An arginine on a strand of the target, an ABM domain-containing protein from Mycobacteriaceae, offers a binder three things at once: a positive charge, a long side chain to lie against and a backbone available for hydrogen bonding. The site also includes helices and loops rich in leucine and proline.

Target sequence: MTVTVILELRFKPDEVAAGRELMGRALQDTRAFDGNVRTDVLVDEDDEAHWLVYEIWETVEHDQAYRAFRAGEGKLTQLPPLLAAPPVKTRYVTSDI

Starting nanobody: EVQLVESGGGLVQPGGSLRLSCAASGFTLSRYDNSWVRQAPGKGLEWIGEIDRYGSIIYNPSLKSLVTISRDNSKNTLYLQMNSLRAEDTATYYCTASRGGWWWFDPEFGYWGQGTTVTVSS

Computed backbone of the complex, before any changes:
Amino acid sequence: MTVTVILELRFKPDEVAAGRELMGRALQDTRAFDGNVRTDVLVDEDDEAHWLVYEIWETVEHDQAYRAFRAGEGKLTQLPPLLAAPPVKTRYVTSDI
Amino acid sequence: EVQLVESGGGLVQPGGSLRLSCAASGFTLSRYDNSWVRQAPGKGLEWIGEIDRYGSIIYNPSLKSLVTISRDNSKNTLYLQMNSLRAEDTATYYCTASRGGWWWFDPEFGYWGQGTTVTVSS
Repeated sequence: MTVTVILELRFKPDEVAAGRELMGRALQDTRAFDGNVRTDVLVDEDDEAHWLVYEIWETVEHDQAYRAFRAGEGKLTQLPPLLAAPPVKTRYVTSDI
Repeated sequence: EVQLVESGGGLVQPGGSLRLSCAASGFTLSRYDNSWVRQAPGKGLEWIGEIDRYGSIIYNPSLKSLVTISRDNSKNTLYLQMNSLRAEDTATYYCTASRGGWWWFDPEFGYWGQGTTVTVSS
């Protein structure tokens, strides 16, 4: 059963360009990771510094393996200095309605 | 006030076992993703594992066979069970709470405890 993960990012206003460049590279690894069905970056039309990274994974286990990668070998050490607020990650299941 | 307080550290012999506790106050631990991390003397931070707010547990692959993470929501407490300890496990152990998981490992973006020190020595 697929799972959807939404990662909310809030960049410092003067770091949005750096964020775009960094996340552009980082998400190449995400999209290539086993079980990634899709990954999109949604930008708030009222606030270019406010993004949702929309991810669909084939299974919870695929999402877990990806998160373990990002916690270790795939760590994004350059990302936290660009952020104005803590990231928020929320996992969803798809409704049949 | 929001606090995370680690306890249970101390001196232990090689091959021994130890259970660390992390008590949260001022907030509900299970509404966050909770990680254990450690820092050996002179080394960087090493992530041990995480129990997320959905109850999913993931471990650092190199440590998976040696550790078990659990959370008792009725006590608002996170636990780390460590077995077959070796000198290389000597470190200060921290617990964390965040809404974005550990990969955002910036202390400013999560709650951290003060740490509890584990020494593995003969």

All structures here are predictions, and each outcome is computed from them rather than measured. Numbering is sequential along each chain. Mutations are always in the binder, and each variant is built on and compared with the incumbent, the best design so far.

## Variant 1

With Y54K+W104Y+F105L+F109I, the modelled interface deteriorates sharply. Three replaced aromatics had partners on the target: Y54 in CDR2 met R91, while in CDR3, F105 met K75 and T77, and F109 covered P80, L83, A85 and P86. Losing these rings may remove useful packing, but the variant has no reliable pose and no single mutation can be blamed.

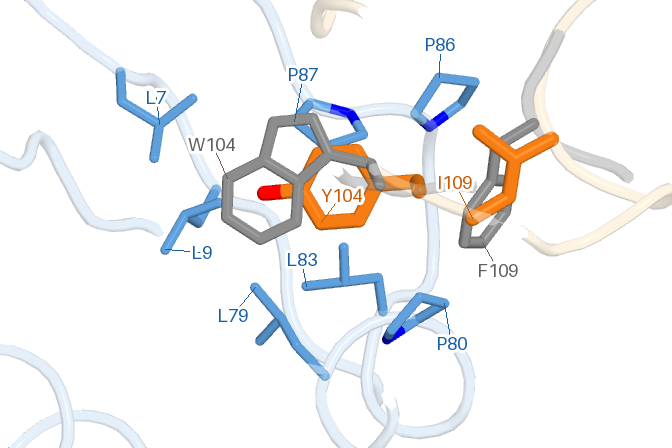
W104Y and F109I, with old side chains gray, new ones orange and target residues, including L79, P80 and P87, blue. These views use one predicted model apiece and draw its polar contacts as dashes; the text follows the consensus of the predictions, so the two can differ.

## Variant 2

D52S+W103S+F105I+F109M makes the modelled interface deteriorate severely. Binder D52 only grazed target R91, and W103 had no consistent partner. The rings at 105 and 109 are again removed, a possible common cause, though the binder's placement is too uncertain to tell.

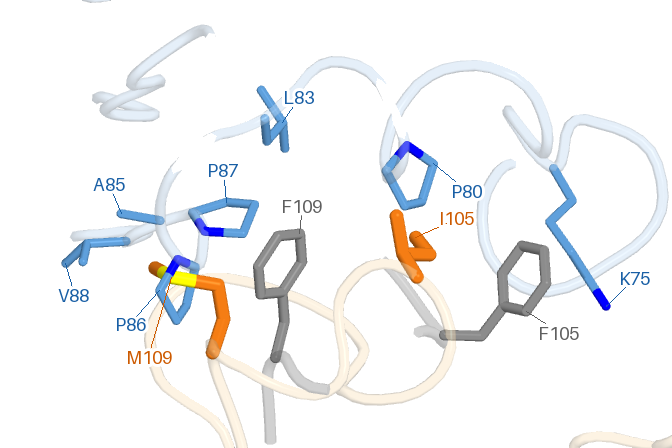
F105I and F109M, overlaid on the earlier pose, near target K75, P80, L83 and P86.

## Variant 3

Under G100E alone, the modelled interface deteriorates greatly. This CDR3 glycine made a backbone hydrogen bond to the backbone of target P87, and no dependable pose survives its replacement. Glutamate plausibly puts an unwelcome charge beside nonpolar target P87 and V88.

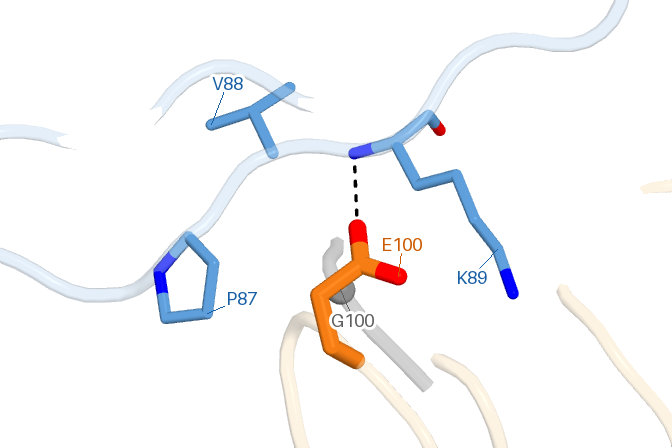
G100E beside target P87, V88 and K89.

## Variant 4

R99F+W103Q brings a steep deterioration of the modelled interface. Binder R99 lay against target V88 and paired backbones with target K89. A rigid ring may fit poorly there, but the prediction settles on no convincing arrangement, and the two mutations cannot be separated.

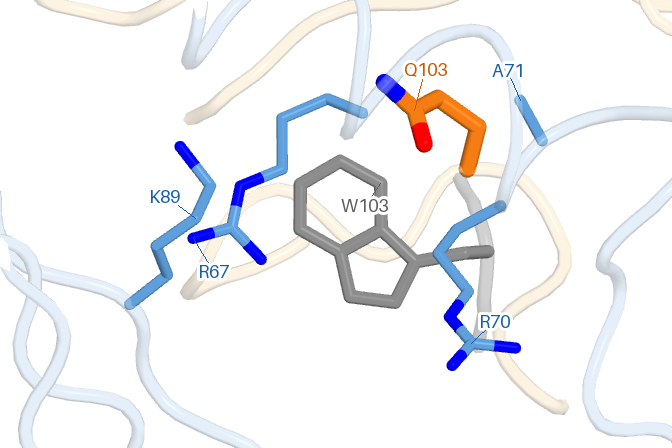
W103Q, overlaid on the earlier pose, with target R67, R70, A71 and K89.

## Variant 5

With I58T, the modelled interface improves, and this becomes the incumbent. The CDR2 isoleucine rested on target Q64, R67 and A68. Threonine, also branched but carrying a hydroxyl, keeps the packing on Q64 and A68 and adds a hydrogen bond to Q64. The backbone of binder I57 now bonds to that glutamine too. These polar contacts appear to outweigh the packing lost at target R67, T77 and V88.

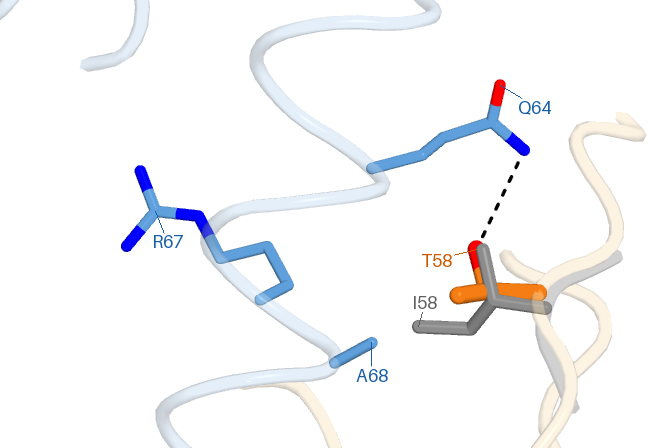
I58T against target Q64, R67 and A68.

## Variant 6

After S56G+R99K, the modelled interface deteriorates. Lysine preserves the backbone bond to target K89, but glycine cannot make serine's hydrogen bond to target R91. Binder I57 and T58 also let go of target Q64. A new salt bridge from binder E50 to target R67 apparently does not compensate for the loosened CDR2.

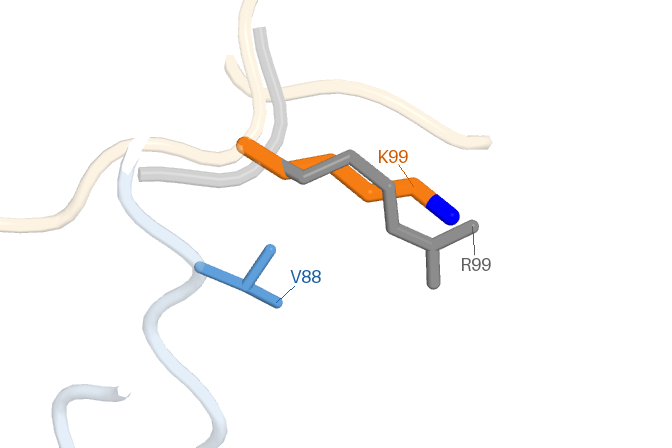
R99K next to target V88.

## Variant 7

R99L+G100F+W102G+W104V improves the modelled interface, and all four mutations are carried forward. Binder L99 retains the backbone bond to target K89. F100 trades glycine's hydrogen bond for packing on target P86 and P87, and proline rings are good partners for aromatics.

Binder G102 merely brushes target A71, where tryptophan had packed. Binder W104, which in the previous incumbent lay on target L9, L79 and P87, gives way to a valine on target P80 and P87. The credit belongs to the combination.

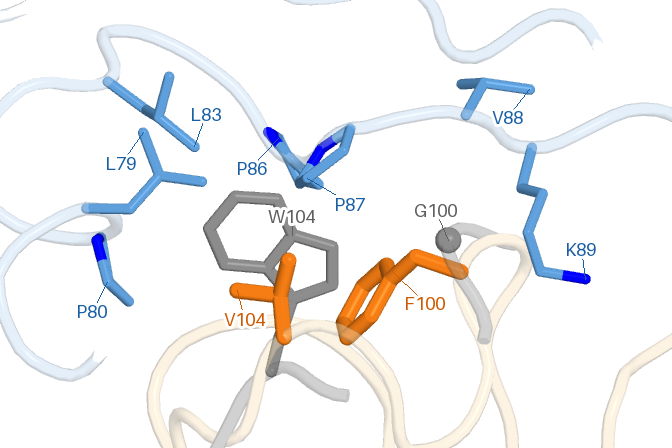
W104V and G100F along target P80, P86 and P87.

## Variant 8

W103F leaves the modelled interface essentially unchanged, so the incumbent stays. Binder W103, initially without a steady partner, now sits among target L7, R70, L76 and L79, perhaps because shrinking position 104 made room. Phenylalanine reaches the same four residues, suggesting that either ring suits this largely hydrophobic pocket. Elsewhere, binder F109 loses touch with target P87.

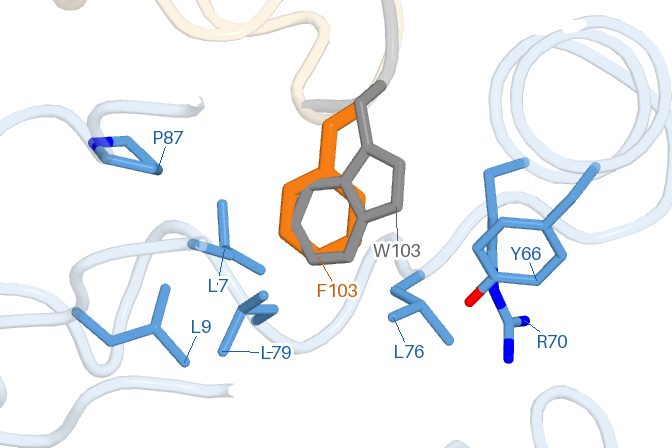
W103F among target L7, R70, L76 and L79.

## Variant 9

With S56D+F105L, the modelled interface improves, giving a new incumbent. Aspartate gives up serine's packing on target Q64 but turns its hydrogen bond with target R91 into a salt bridge. Leucine loses the ring's contact with target K75 and only skims target A71. In CDR3, W103 gains target P87 as V104 eases off target P80 and P87. The charge pair is the likeliest benefit, although this variant does not isolate it.

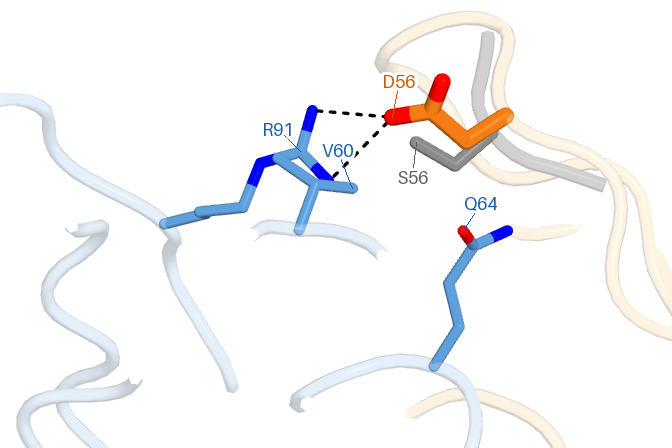
S56D with target V60, Q64 and R91.

## Variant 10

Y54D+W103T causes the modelled interface to deteriorate drastically. Binder Y54 had packed against target R91 and bonded to its backbone, while W103 filled the pocket. The binder now adopts a different pose, in which neither new residue holds a contact. One or both rings probably anchor the earlier orientation.

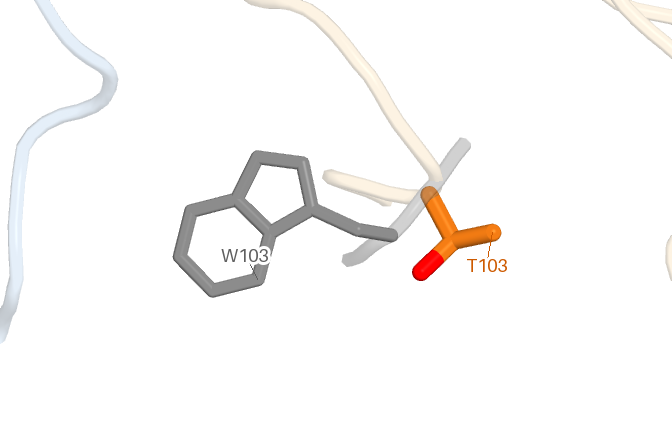
W103T, with the old binder overlaid on the new pose and no target residue near enough to draw.

## Variant 11

Given Y54D+F100D+W103E+L105E, the modelled interface deteriorates badly, and no trustworthy pose emerges. The rings that met target R91, the proline pair and the pocket are all gone. Carboxylates are costly to strip of water, so they are probably poor substitutes on the nonpolar surfaces facing binder positions 100 and 103.

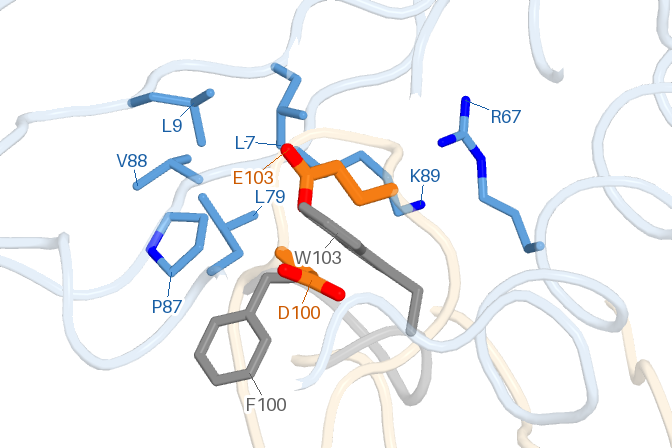
W103E and F100D, overlaid on the earlier pose, near target L7, L9, L79 and P87.

## Variant 12

I57P+L99H produces a large deterioration in the modelled interface. Both positions keep their backbone bonds, to target Q64 and K89 respectively, and histidine adds packing on target V88. Binder D106 loses target P80, but several other contacts appear, including a salt bridge from binder D33 to target K89. The contacts do not explain this result.

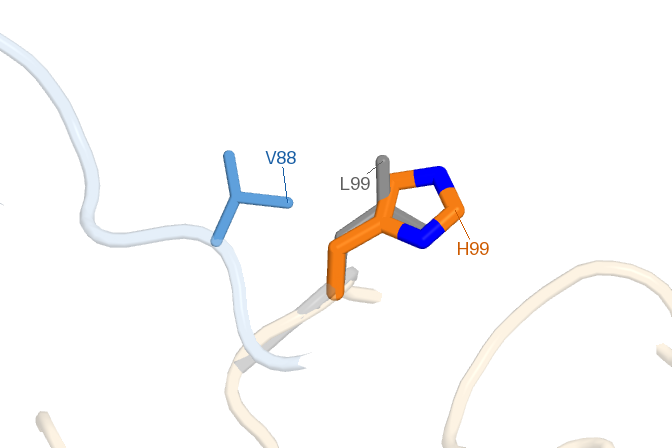
L99H beside target V88.

## Variant 13

When D56L is introduced, the modelled interface deteriorates. Leucine leans on target Q64 but cannot form aspartate's salt bridge with target R91. As a lone mutation, it supports the inference from variant 9 that charge pairing is worth more here than nonpolar contact.

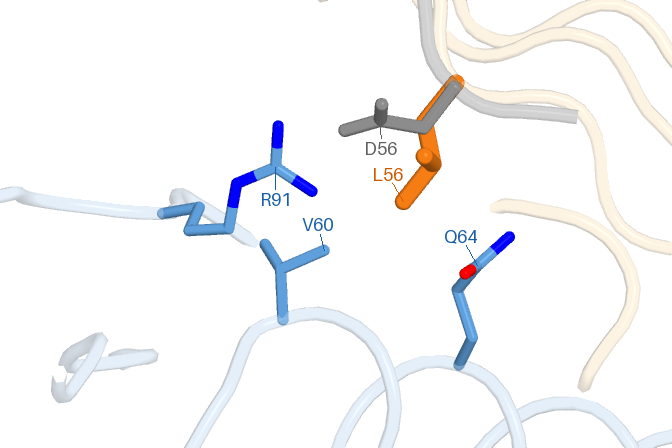
D56L with target V60, Q64 and R91.

## Variant 14

With T58I+F100G+W103F+V104Y, the modelled interface deteriorates heavily. Positions 58 and 100 revert to their starting residues, giving up the hydrogen bond to target Q64 and the packing on target P86 and P87. Binder I57 also loses its bond to target Q64, and D52 its salt bridge to target R91. Binder F103 still occupies the pocket and Y104 gains target P80, L83 and P87, so the reversions are plausible culprits, though the bulky tyrosine may contribute.

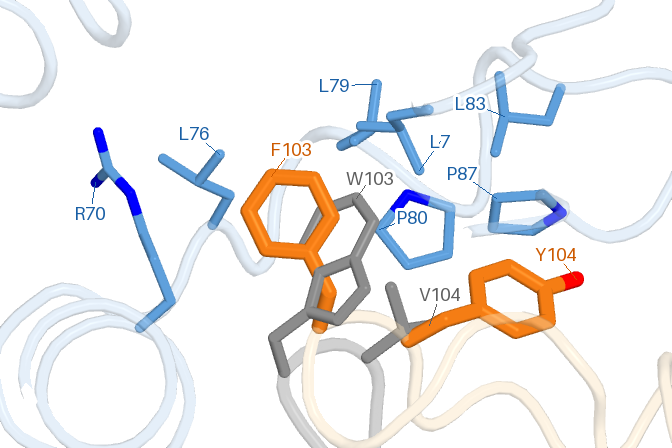
W103F and V104Y among target L7, R70, L79, P80 and P87.

## Variant 15

R53L is enough to make the modelled interface deteriorate sharply. The CDR2 arginine hydrogen-bonded to the backbone of target K89, whereas leucine finds no lasting partner. Gains elsewhere, at target L76, V88 and K89, do not compensate, suggesting that a long hydrogen-bond donor matters here.

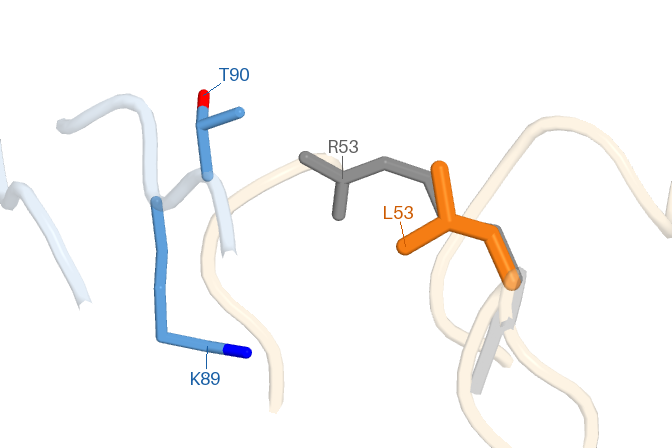
R53L near target K89 and T90.

## Variant 16

W103F, tried on the present incumbent, improves the modelled interface and is kept. Phenylalanine retains tryptophan's contacts with target L7, R70, L79 and P87 and adds L76. Binder R53 gains a hydrogen bond to target T90, L99 meets target V88, and V104 reaches target P80 as D106 leaves it. This mutation made no real difference in variant 8, before S56D+F105L, so its value appears to depend on the surrounding sequence.

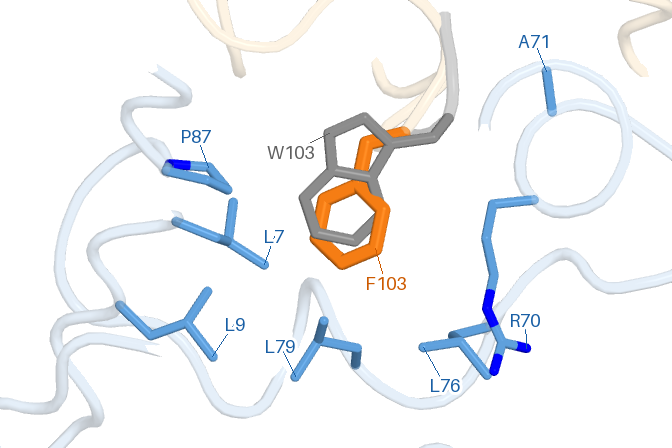
W103F among target L7, R70, L76, L79 and P87.

## What the predictions favor

Variant 16 is the best design overall. It carries S56D+I58T+R99L+G100F+W102G+W103F+W104V+F105L, and its confidently modelled interface is greatly improved over the start.

Final sequence: EVQLVESGGGLVQPGGSLRLSCAASGFTLSRYDNSWVRQAPGKGLEWIGEIDRYGDITYNPSLKSLVTISRDNSKNTLYLQMNSLRAEDTATYYCTASLFGGFVLDPEFGYWGQGTTVTVSS

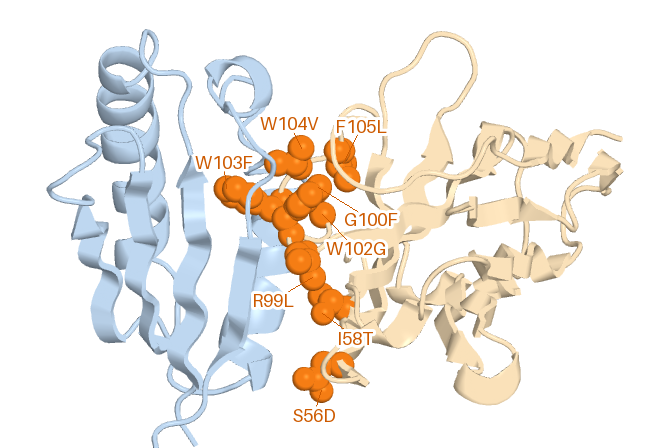
The final complex, with the target pale blue, the binder pale orange and side chains that differ from the start as orange spheres.

In CDR2, the predictions favor specific polar partners: arginine at 53 for target T90 and the K89 backbone, tyrosine at 54 and aspartate at 56 for target R91, and threonine at 58 for target Q64.

In CDR3, they favor hydrophobic side chains: phenylalanine at 103 in the pocket around target L7, L76 and L79, and at 100 and 109 over the proline-rich loop. Leucine at 99, whose backbone pairs with target K89, and valine at 104 accompany them, though neither was tested alone. Framework W47 covers target A68 and A71.

The predictions argue against acidic residues facing the nonpolar patch, leucine in place of the charged residues at 53 or 56, and removing several interface rings together. Extra contacts alone do not guarantee a better modelled interface, and a neutral mutation can be worth revisiting once its neighbors change.